The target is a 2'-5' RNA ligase from Hyphomicrobiales.

Target sequence: MEPAGGLSANQPFVLTLELDPRSFGFFDALRRAHFPAGRNLIPAHLTLFHQLPAARAREVKHLLALAASGQAPIDLRNAGPKSIGRGVAFNLVSPALLSLHRRLQAEFAPWLVPQDGGGLHPHVTVQNKVSHLEAEALRKTLSAESWPETVTGTGLHLWRYLNGPWESVKLFRFAR

Starting minibinder sequence: SLDERIAARLEEILDEAGDGPLGLDRRPVEALLRASPRAAREFERFMREGYDLNEAVQRLIERLRR

Predicted starting complex, target first:
């Protein structure tokens, strides 16, 4: 049971790029197959910001709604699997996403933790917490298989961090 | 070596961590890295490049064991 957080109910937000359902299904199935038992606690995700302040929820949501309403769906190229040491992630490439990320950084600047003030390295982790040998074996297997070559970002998804699992707060869909 | 001792401690921290971008507490990592300014600089470089904390720690372990 999640503690109520009564004294300091400042569980932070995480912001992710919402992926088209086919791409999400591909990545999420890999997480289910390849994370160790009991260690896969959240859906497949592409993180844009690791911590945004819950105390500023109204401003955060307002800025995200404006950004999403002005943003067309974002194409990303899937550059394939990469070892992250004890796991595997897919690297994604998108100048449009980097542009959106920089604009959001400017809007959120007074609230950003240092981790969120740097560049964006878009990726989706599909395995973690395994040995280096297991990770390299999976990377080789995935490299020899098909994966979606194009991934579409369809919105900005705001989540509340609950000390492990995430709670969906709001999906701000991009304009079409 | 100091590098290997730091790497081993970082692996312990990773093993205890939860899933996702906030599952790993940065404070024990930073406390450990006070013992090696070189390791701390490499860690901060990974963080500035936009890697999440978990991946930055894993990349640092690889660097320390080279």
């Amino acid at each position: 049971m999640e503690p109520a957080g009564g004294l300091s109910a400042n569980q932070p937000f995480v912001l992710t790029l919402e992926l088209d359902p086919r791409s999400f299904g591909f990545f999420d199935a890999l997480r289910r197959a390849h994370f160790p038992a009991g260690r896969n606690l959240i859906p497949a995700h592409l993180t844009l910001f690791h911590q945004l302040p819950a105390a500023r929820a109204r401003e955060v949501k307002h800025l995200l709604a404006l950004a999403a309403s002005g943003q067309a769906p974002i194409d990303l190229r899937n550059a394939g699997p990469k070892s992250i040491g004890r796991g595997v992630a897919f690297n994604l490439v998108s100048p449009a996403l980097l542009s959106l990320h920089r604009r959001l950084q400017a809007e959120f600047a007074p609230w950003l933790v240092p981790q969120d003030g740097g560049g964006l390295h878009p990726h989706v982790t599909v395995q973690n917490k395994v040995s280096h040998l297991e990770a390299e074996a999976l990377r080789k297997t995935l490299s020899a298989e098909s994966w979606p070559e194009t991934v579409t970002g369809t919105g900005l998804h705001l989540w509340r961090y609950l000390n492990g699992p995430w709670e969906s707060v709001k999906l701000f869909r991009f304009a079409r | 070596s100091l590098d290997e001792r730091i790497a081993a401690r970082l692996e312990e921290i990773l093993d205890e961590a939860g899933d996702g971008p906030l599952g790993l507490d940065r404070r024990p990592v930073e406390a450990l890295l006070r013992a090696s300014p070189r390791a701390a600089r490499e860690f901060e470089r990974f963080m500035r490049e936009g890697y999440d904390l978990n991946e930055a720690v894993q990349r640092l372990i690889e660097r320390l064991r080279r």

All structures and binding outcomes here come from computed models of the complex, not from measurement.

## Mutant 1: G20D

Binder Gly20 sits in a loop and grazes target Ile42. Weaker binding is computed for G20D, and the starting design is kept. The mutant has no reliable placement on the target, perhaps because the loop needs glycine's small size or flexibility.

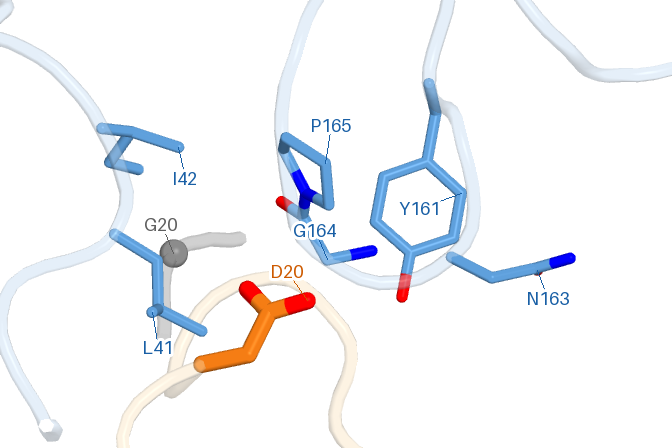
G20D overlaid on the starting pose near target Leu41, Ile42 and Tyr161, with the old side chain gray, the new one orange and target residues blue. Here and below, any dashes link polar atoms that lie close in one sampled model; the description keeps to bonds found in a majority of the models.

## Mutant 2: E49R

Binder Glu49, in helix 3, only brushes target Gly119 and His121. The E49R form is predicted to grip about as tightly and is not adopted. Arg49 stays similarly peripheral, adding a faint touch on target Leu120, so charge seems to matter little here.

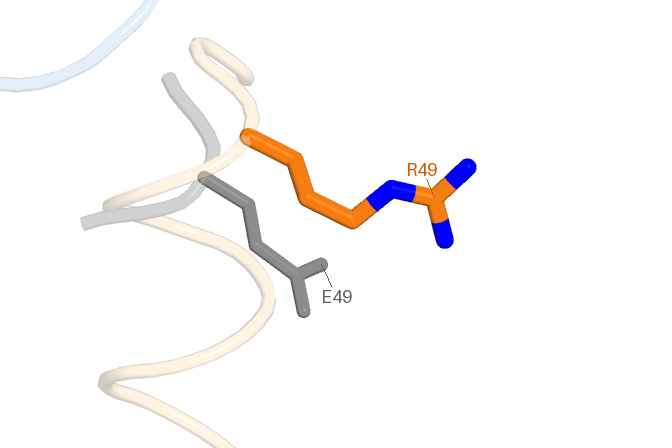
E49R, with no target residue close enough to draw.

## Mutant 3: L2P, P21N, Q58T

Binder Leu2, in helix 1, makes no lasting contact, while loop residue Pro21 rests on target His45, His50 and Trp166. Gln58, in helix 4, hydrogen-bonds to target Asn128 and the Arg86 backbone. Relative to the starting design, the mutant is predicted to bind far better, and it becomes the best design so far.

Pro2 also stays off the target. Asn21 packs on His50 and hydrogen-bonds to target Gln115. Thr58 keeps a bond to Asn128 and packs against it and target Ile84, Gly85 and Arg86. Binder Glu11 and Leu14 gain contacts with Arg86 and Lys129, respectively, while binder residues 48, 50 and 51 lose theirs with Gly119 or His121. The shorter threonine may seat helix 4 more closely, but no mutation can be credited alone.

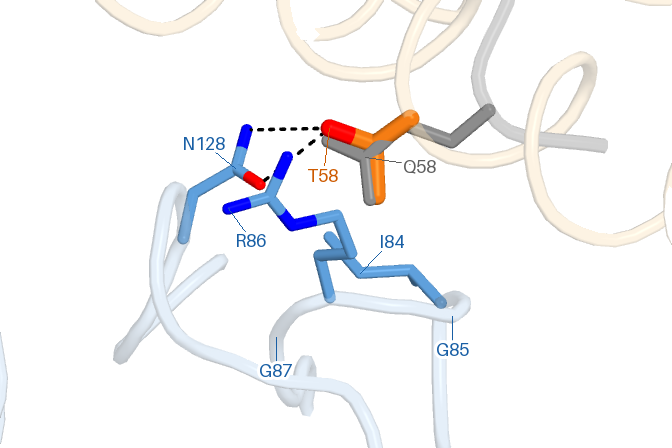
Q58T among target Ile84, Gly85, Arg86 and Asn128.

## Mutant 4: G20D

G20D is now tested on the triple mutant, where binder Gly20 still just reaches target Ile42. Modelled binding drops sharply, and the mutation is discarded. Again no dependable complex emerges, suggesting that the loop tolerates aspartate here poorly in either background.

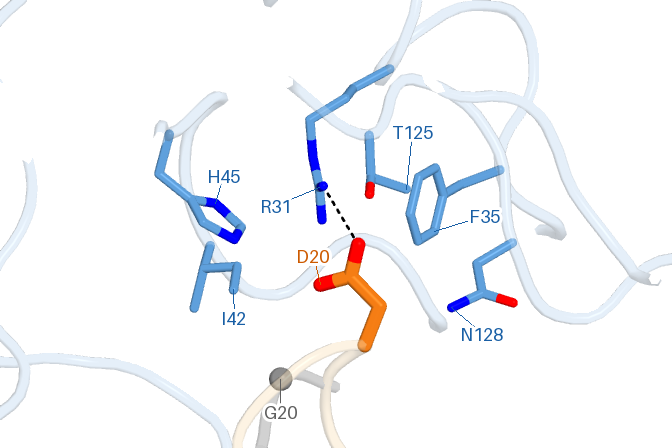
G20D near target Phe35, Ile42 and His45.

## Mutant 5: L14W, D19M, E62Q

Binder Leu14, in helix 1, packs on target Arg86 and Lys129, and Glu62, in helix 4, on Gly85. Loop residue Asp19 forms a salt bridge with target Arg31, packs on Leu41 and Ile42, and hydrogen-bonds to their backbone. Much weaker binding is computed, so the mutations are dropped. The mutant's placement is uncertain. Methionine cannot reproduce Asp19's polar bonds and tryptophan may crowd its site, but these effects are not separated.

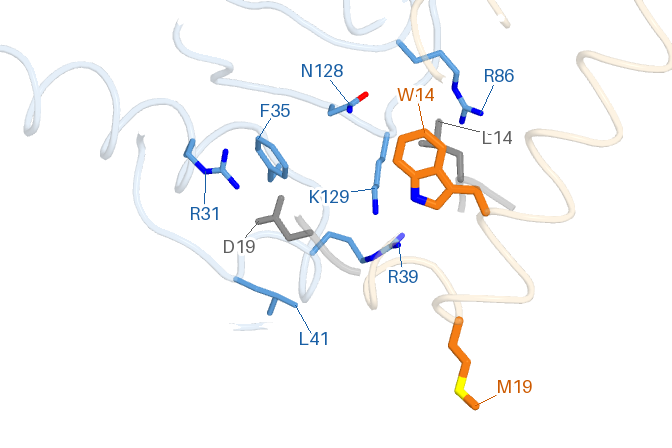
D19M and L14W overlaid on the earlier pose near target Arg31, Leu41, Arg86 and Lys129.

## Mutant 6: E11Y, L14D, D15Y

In binder helix 1, Glu11 and Asp15 form salt bridges with target Arg86, Asp15's backbone bonds to Arg39, and Leu14 packs on Arg86 and Lys129. This form is predicted to grip far less tightly and is set aside. It finds no clear binding position. Losing leucine's packing or adding bulky rings could each contribute.

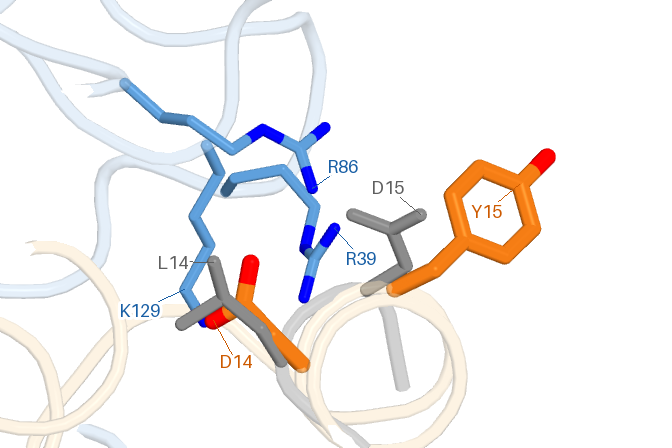
L14D and D15Y overlaid on the earlier pose beside target Arg39, Arg86 and Lys129.

## Mutant 7: M47F, R59N

Binder Met47, in helix 3, packs on target Gln115, and Arg59, in helix 4, on Ile84. Relative to the best design so far, the mutant is expected to bind far worse and is not kept. Its docking is unresolved. Polar asparagine may cover Ile84 poorly, or rigid phenylalanine may fit less well than methionine.

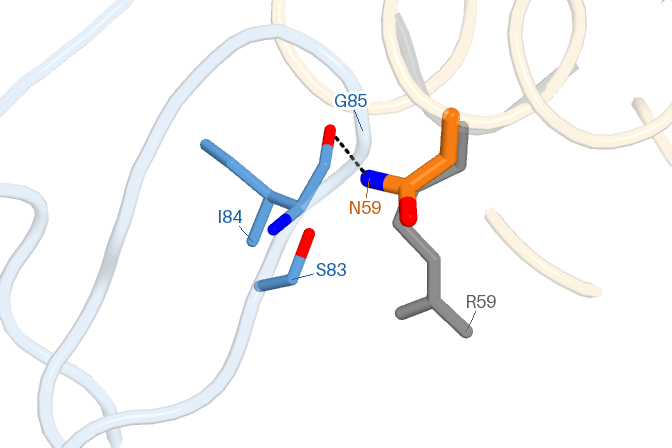
R59N beside target Ser83, Ile84 and Gly85.

## Mutant 8: D19N

Binder Asp19 pairs with target Arg31 and bonds to the Leu41 and Ile42 backbone. With D19N, predicted binding falls steeply, so aspartate stays. No trustworthy pose results. Asparagine is nearly the same size but neutral, which points to a need for the carboxylate.

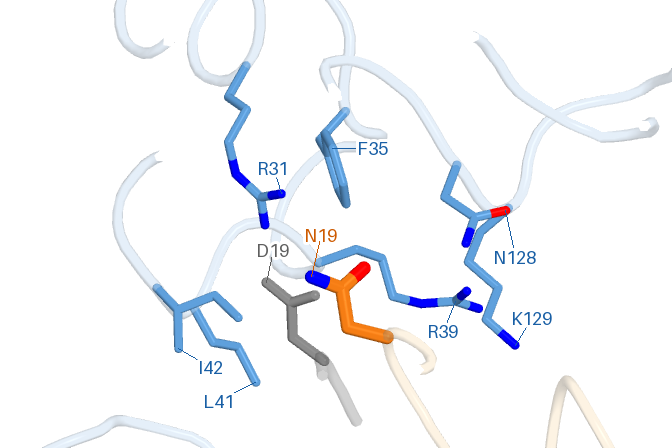
D19N near target Arg31, Arg39, Leu41 and Ile42.

## Mutant 9: E55S

Binder Glu55, in helix 4, hydrogen-bonds to target strand residues His123 and Thr125 and packs on His123. Far weaker binding is computed for E55S, which is rejected. The complex is poorly defined, and serine is probably too short to reach these partners.

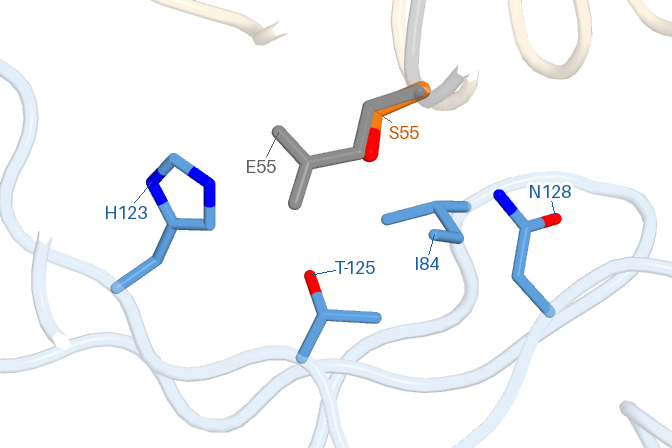
E55S overlaid on the earlier pose near target His123 and Thr125.

## Mutant 10: T58V, E62R

Binder Thr58 packs along target Ile84 to Arg86 and hydrogen-bonds to Asn128, while Glu62 rests on Gly85. This form is expected to grip much less tightly and is left behind. The model cannot place it with confidence. Valine has threonine's shape without its hydroxyl, and Arg62 adds positive charge near target Arg86, so either could be responsible.

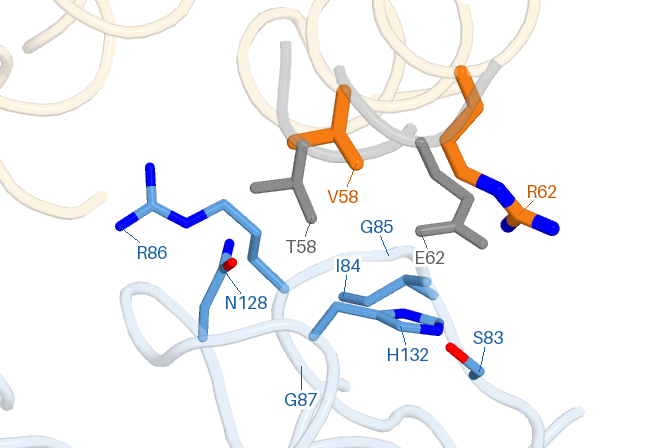
T58V and E62R near target Gly85, Arg86, Asn128 and His132.

## Mutant 11: L22N

Binder loop residue Leu22 packs on target Pro12, Gln51 and Tyr161, and its backbone bonds to Tyr161. Against the best design so far, L22N is predicted to bind far worse, so leucine stays. Asn22 merely grazes Gln51. Binder Asp52 gains a backbone bond to target His50, and binder Asn54 loses its packing on Lys129. The largely nonpolar patch seems to need a hydrophobic partner.

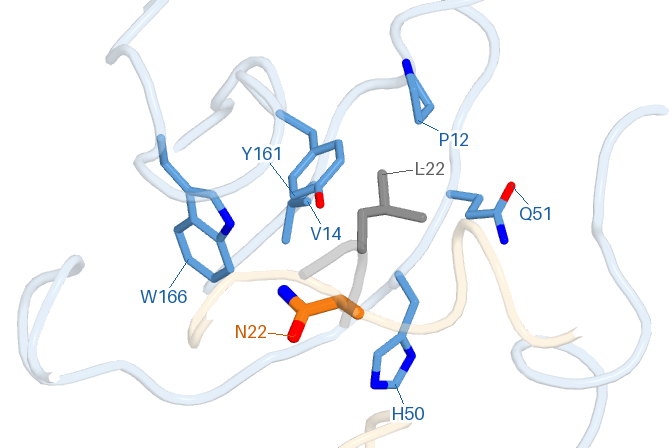
L22N near target Pro12, Gln51, Tyr161 and Trp166.

## Mutant 12: D15Q, D52N, T58I

Binder Asp15 engages target Arg39 and Arg86, loop residue Asp52 skims His50 and Gln115, and Thr58 bonds to Asn128 amid close packing. Modelled binding drops greatly, and the mutations are not retained. No convincing pose is found. Isoleucine lacks Thr58's hydroxyl, but the simultaneous removal of negative charges leaves the cause open.

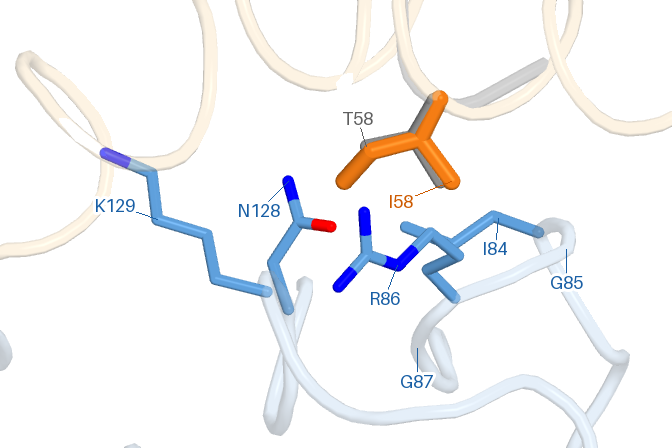
T58I overlaid on the earlier pose among target Ile84, Gly85, Arg86 and Asn128.

## Mutant 13: D19Y, R48Y

Binder Asp19 holds target Arg31, Leu41 and Ile42, whereas Arg48, in helix 3, lightly touches Pro114, Gln115, Gly118 and Gly119. Much weaker binding is computed, and the mutant is discarded. Its position on the target is unsettled. Loss of the carboxylate is the likelier cause, given the D19N result.

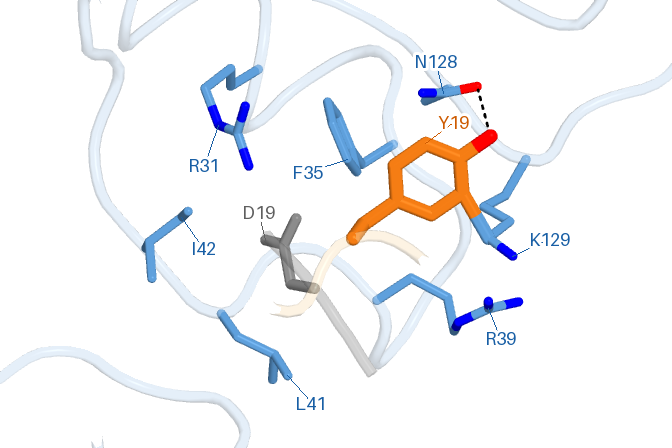
D19Y near target Arg31, Phe35, Leu41 and Ile42.

## Mutant 14: N21E

Binder Asn21 packs on target His50 and hydrogen-bonds to Gln115. The N21E form is predicted to grip far less tightly, so asparagine remains. The model yields no reliable arrangement. Glutamate may be too long for this spot, or its charge costly to bury.

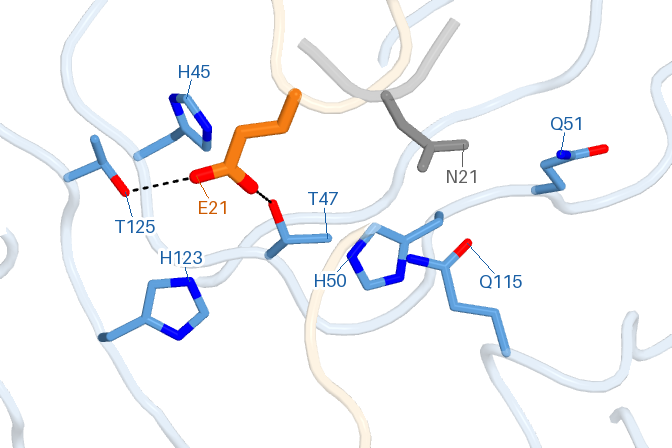
N21E near target His45, His50 and Gln115.

## Mutant 15: E11I

Binder Glu11 both packs on target Arg86 and forms a salt bridge with it. Relative to the best design so far, E11I is predicted to bind better, and it is carried forward. Ile11 keeps the packing without the salt bridge. Binder Arg65 gains contact with target His132, while binder Asn54 and Thr58 lose packing on Lys129 and Gly85, respectively. Nonpolar contact with the arginine's long side chain may be worth more here than charge pairing.

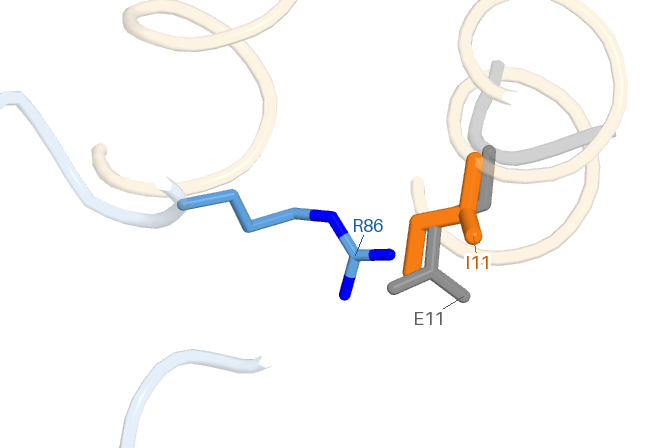
E11I beside target Arg86.

## Mutant 16: L53V, E62R

In binder helix 4, Leu53 just reaches target Gln115, and Glu62 packs on Gly85 and now hydrogen-bonds to His132. Predicted binding falls sharply, and neither mutation is kept. Val53 has no lasting target contact. Arg62 stays on Gly85 but trades the His132 bond for one to the target Ser83 backbone. Binder Asp19 loses its bond to Ile42, and Arg65 leaves His132. Both mutants carrying E62R fare badly, which casts suspicion on it, though it is never tested alone.

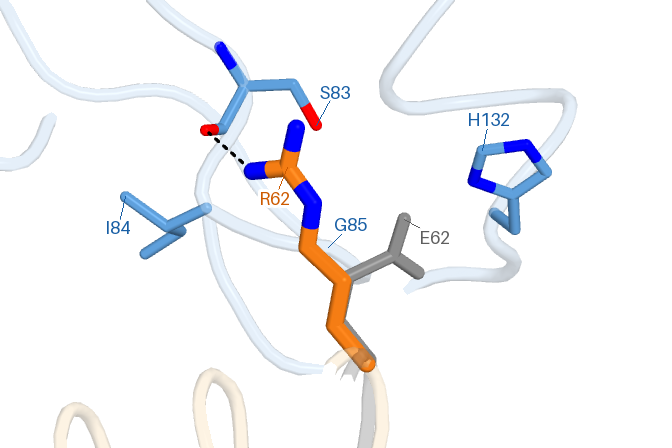
E62R near target Ser83, Gly85 and His132.

## Mutant 17: A17L, R59V

The backbone of binder loop residue Ala17 bonds to target Arg39 and Lys129, and Arg59 packs on Ile84. Tighter binding is computed, and both mutations are adopted. Leu17 keeps only the Lys129 bond, and Val59 still packs on Ile84. Binder Asp19 gains packing on Arg39, Gly20 a backbone bond to Trp166, and Leu22 packing on Val14. The Asp15 salt bridge, binder Gly18's bond to Lys129 and Asn21's packing on His50 are lost. Valine may suit nonpolar Ile84 better, or the loop may settle more favorably, but the two mutations cannot be separated.

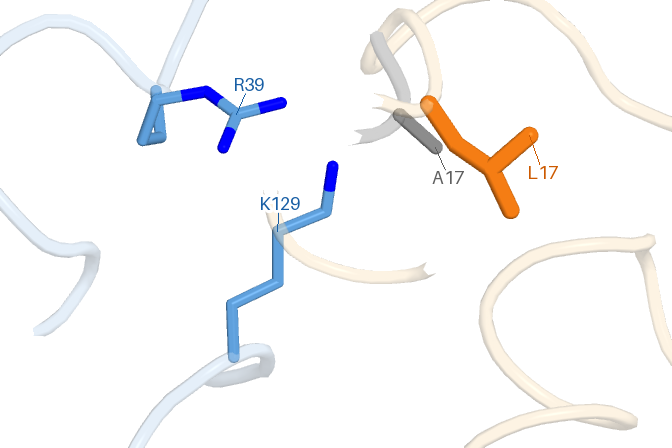
A17L near target Arg39 and Lys129.

## The best design and what the target favors

The best design overall carries L2P, E11I, A17L, P21N, Q58T and R59V. It is predicted to bind far better than the starting design, with a confidently modelled interface.

Final sequence: SPDERIAARLIEILDELGDGNLGLDRRPVEALLRASPRAAREFERFMREGYDLNEAVTVLIERLRR

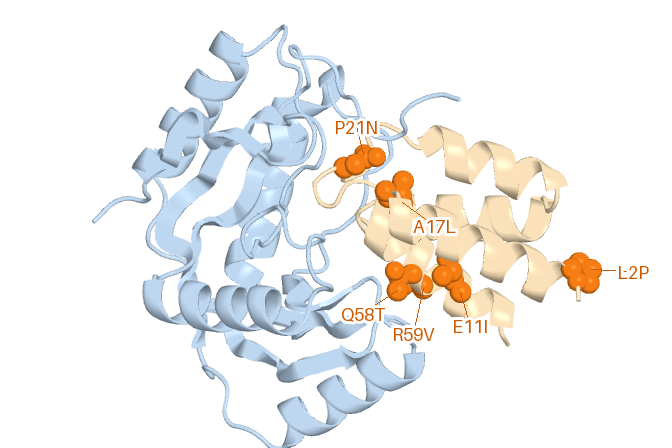
The final complex, with the target pale blue, the binder pale orange and side chains that differ from the start as orange spheres.

The predictions favor a binder anchored through the loop after helix 1 and through helix 4. In the loop, they favor aspartate at 19 for target Arg31 and the Leu41 and Ile42 backbone, glycine at 20, and asparagine over glutamate at 21. Position 22 appears to need a hydrophobic side chain: in the final model Leu22 lies on target Val14, His50, Tyr161 and Trp166, while binder Leu24 covers Pro12, Gln51 and Tyr161.

In helix 4, they favor glutamate at 55 to reach target His123 and Thr125. Evidence from combined mutations also supports threonine at 58 for Asn128, valine at 59 for Ile84, and retaining Glu62. In helix 1, isoleucine is preferred to glutamate at 11 against target Arg86, and the final interface has no salt bridge to that arginine.

The predictions most clearly argue against neutralizing Asp19, placing acids at 20 or 21, making position 22 polar and shortening Glu55. Less certainly, they disfavor replacing Leu14, removing the hydroxyl at 58 and putting arginine at 62.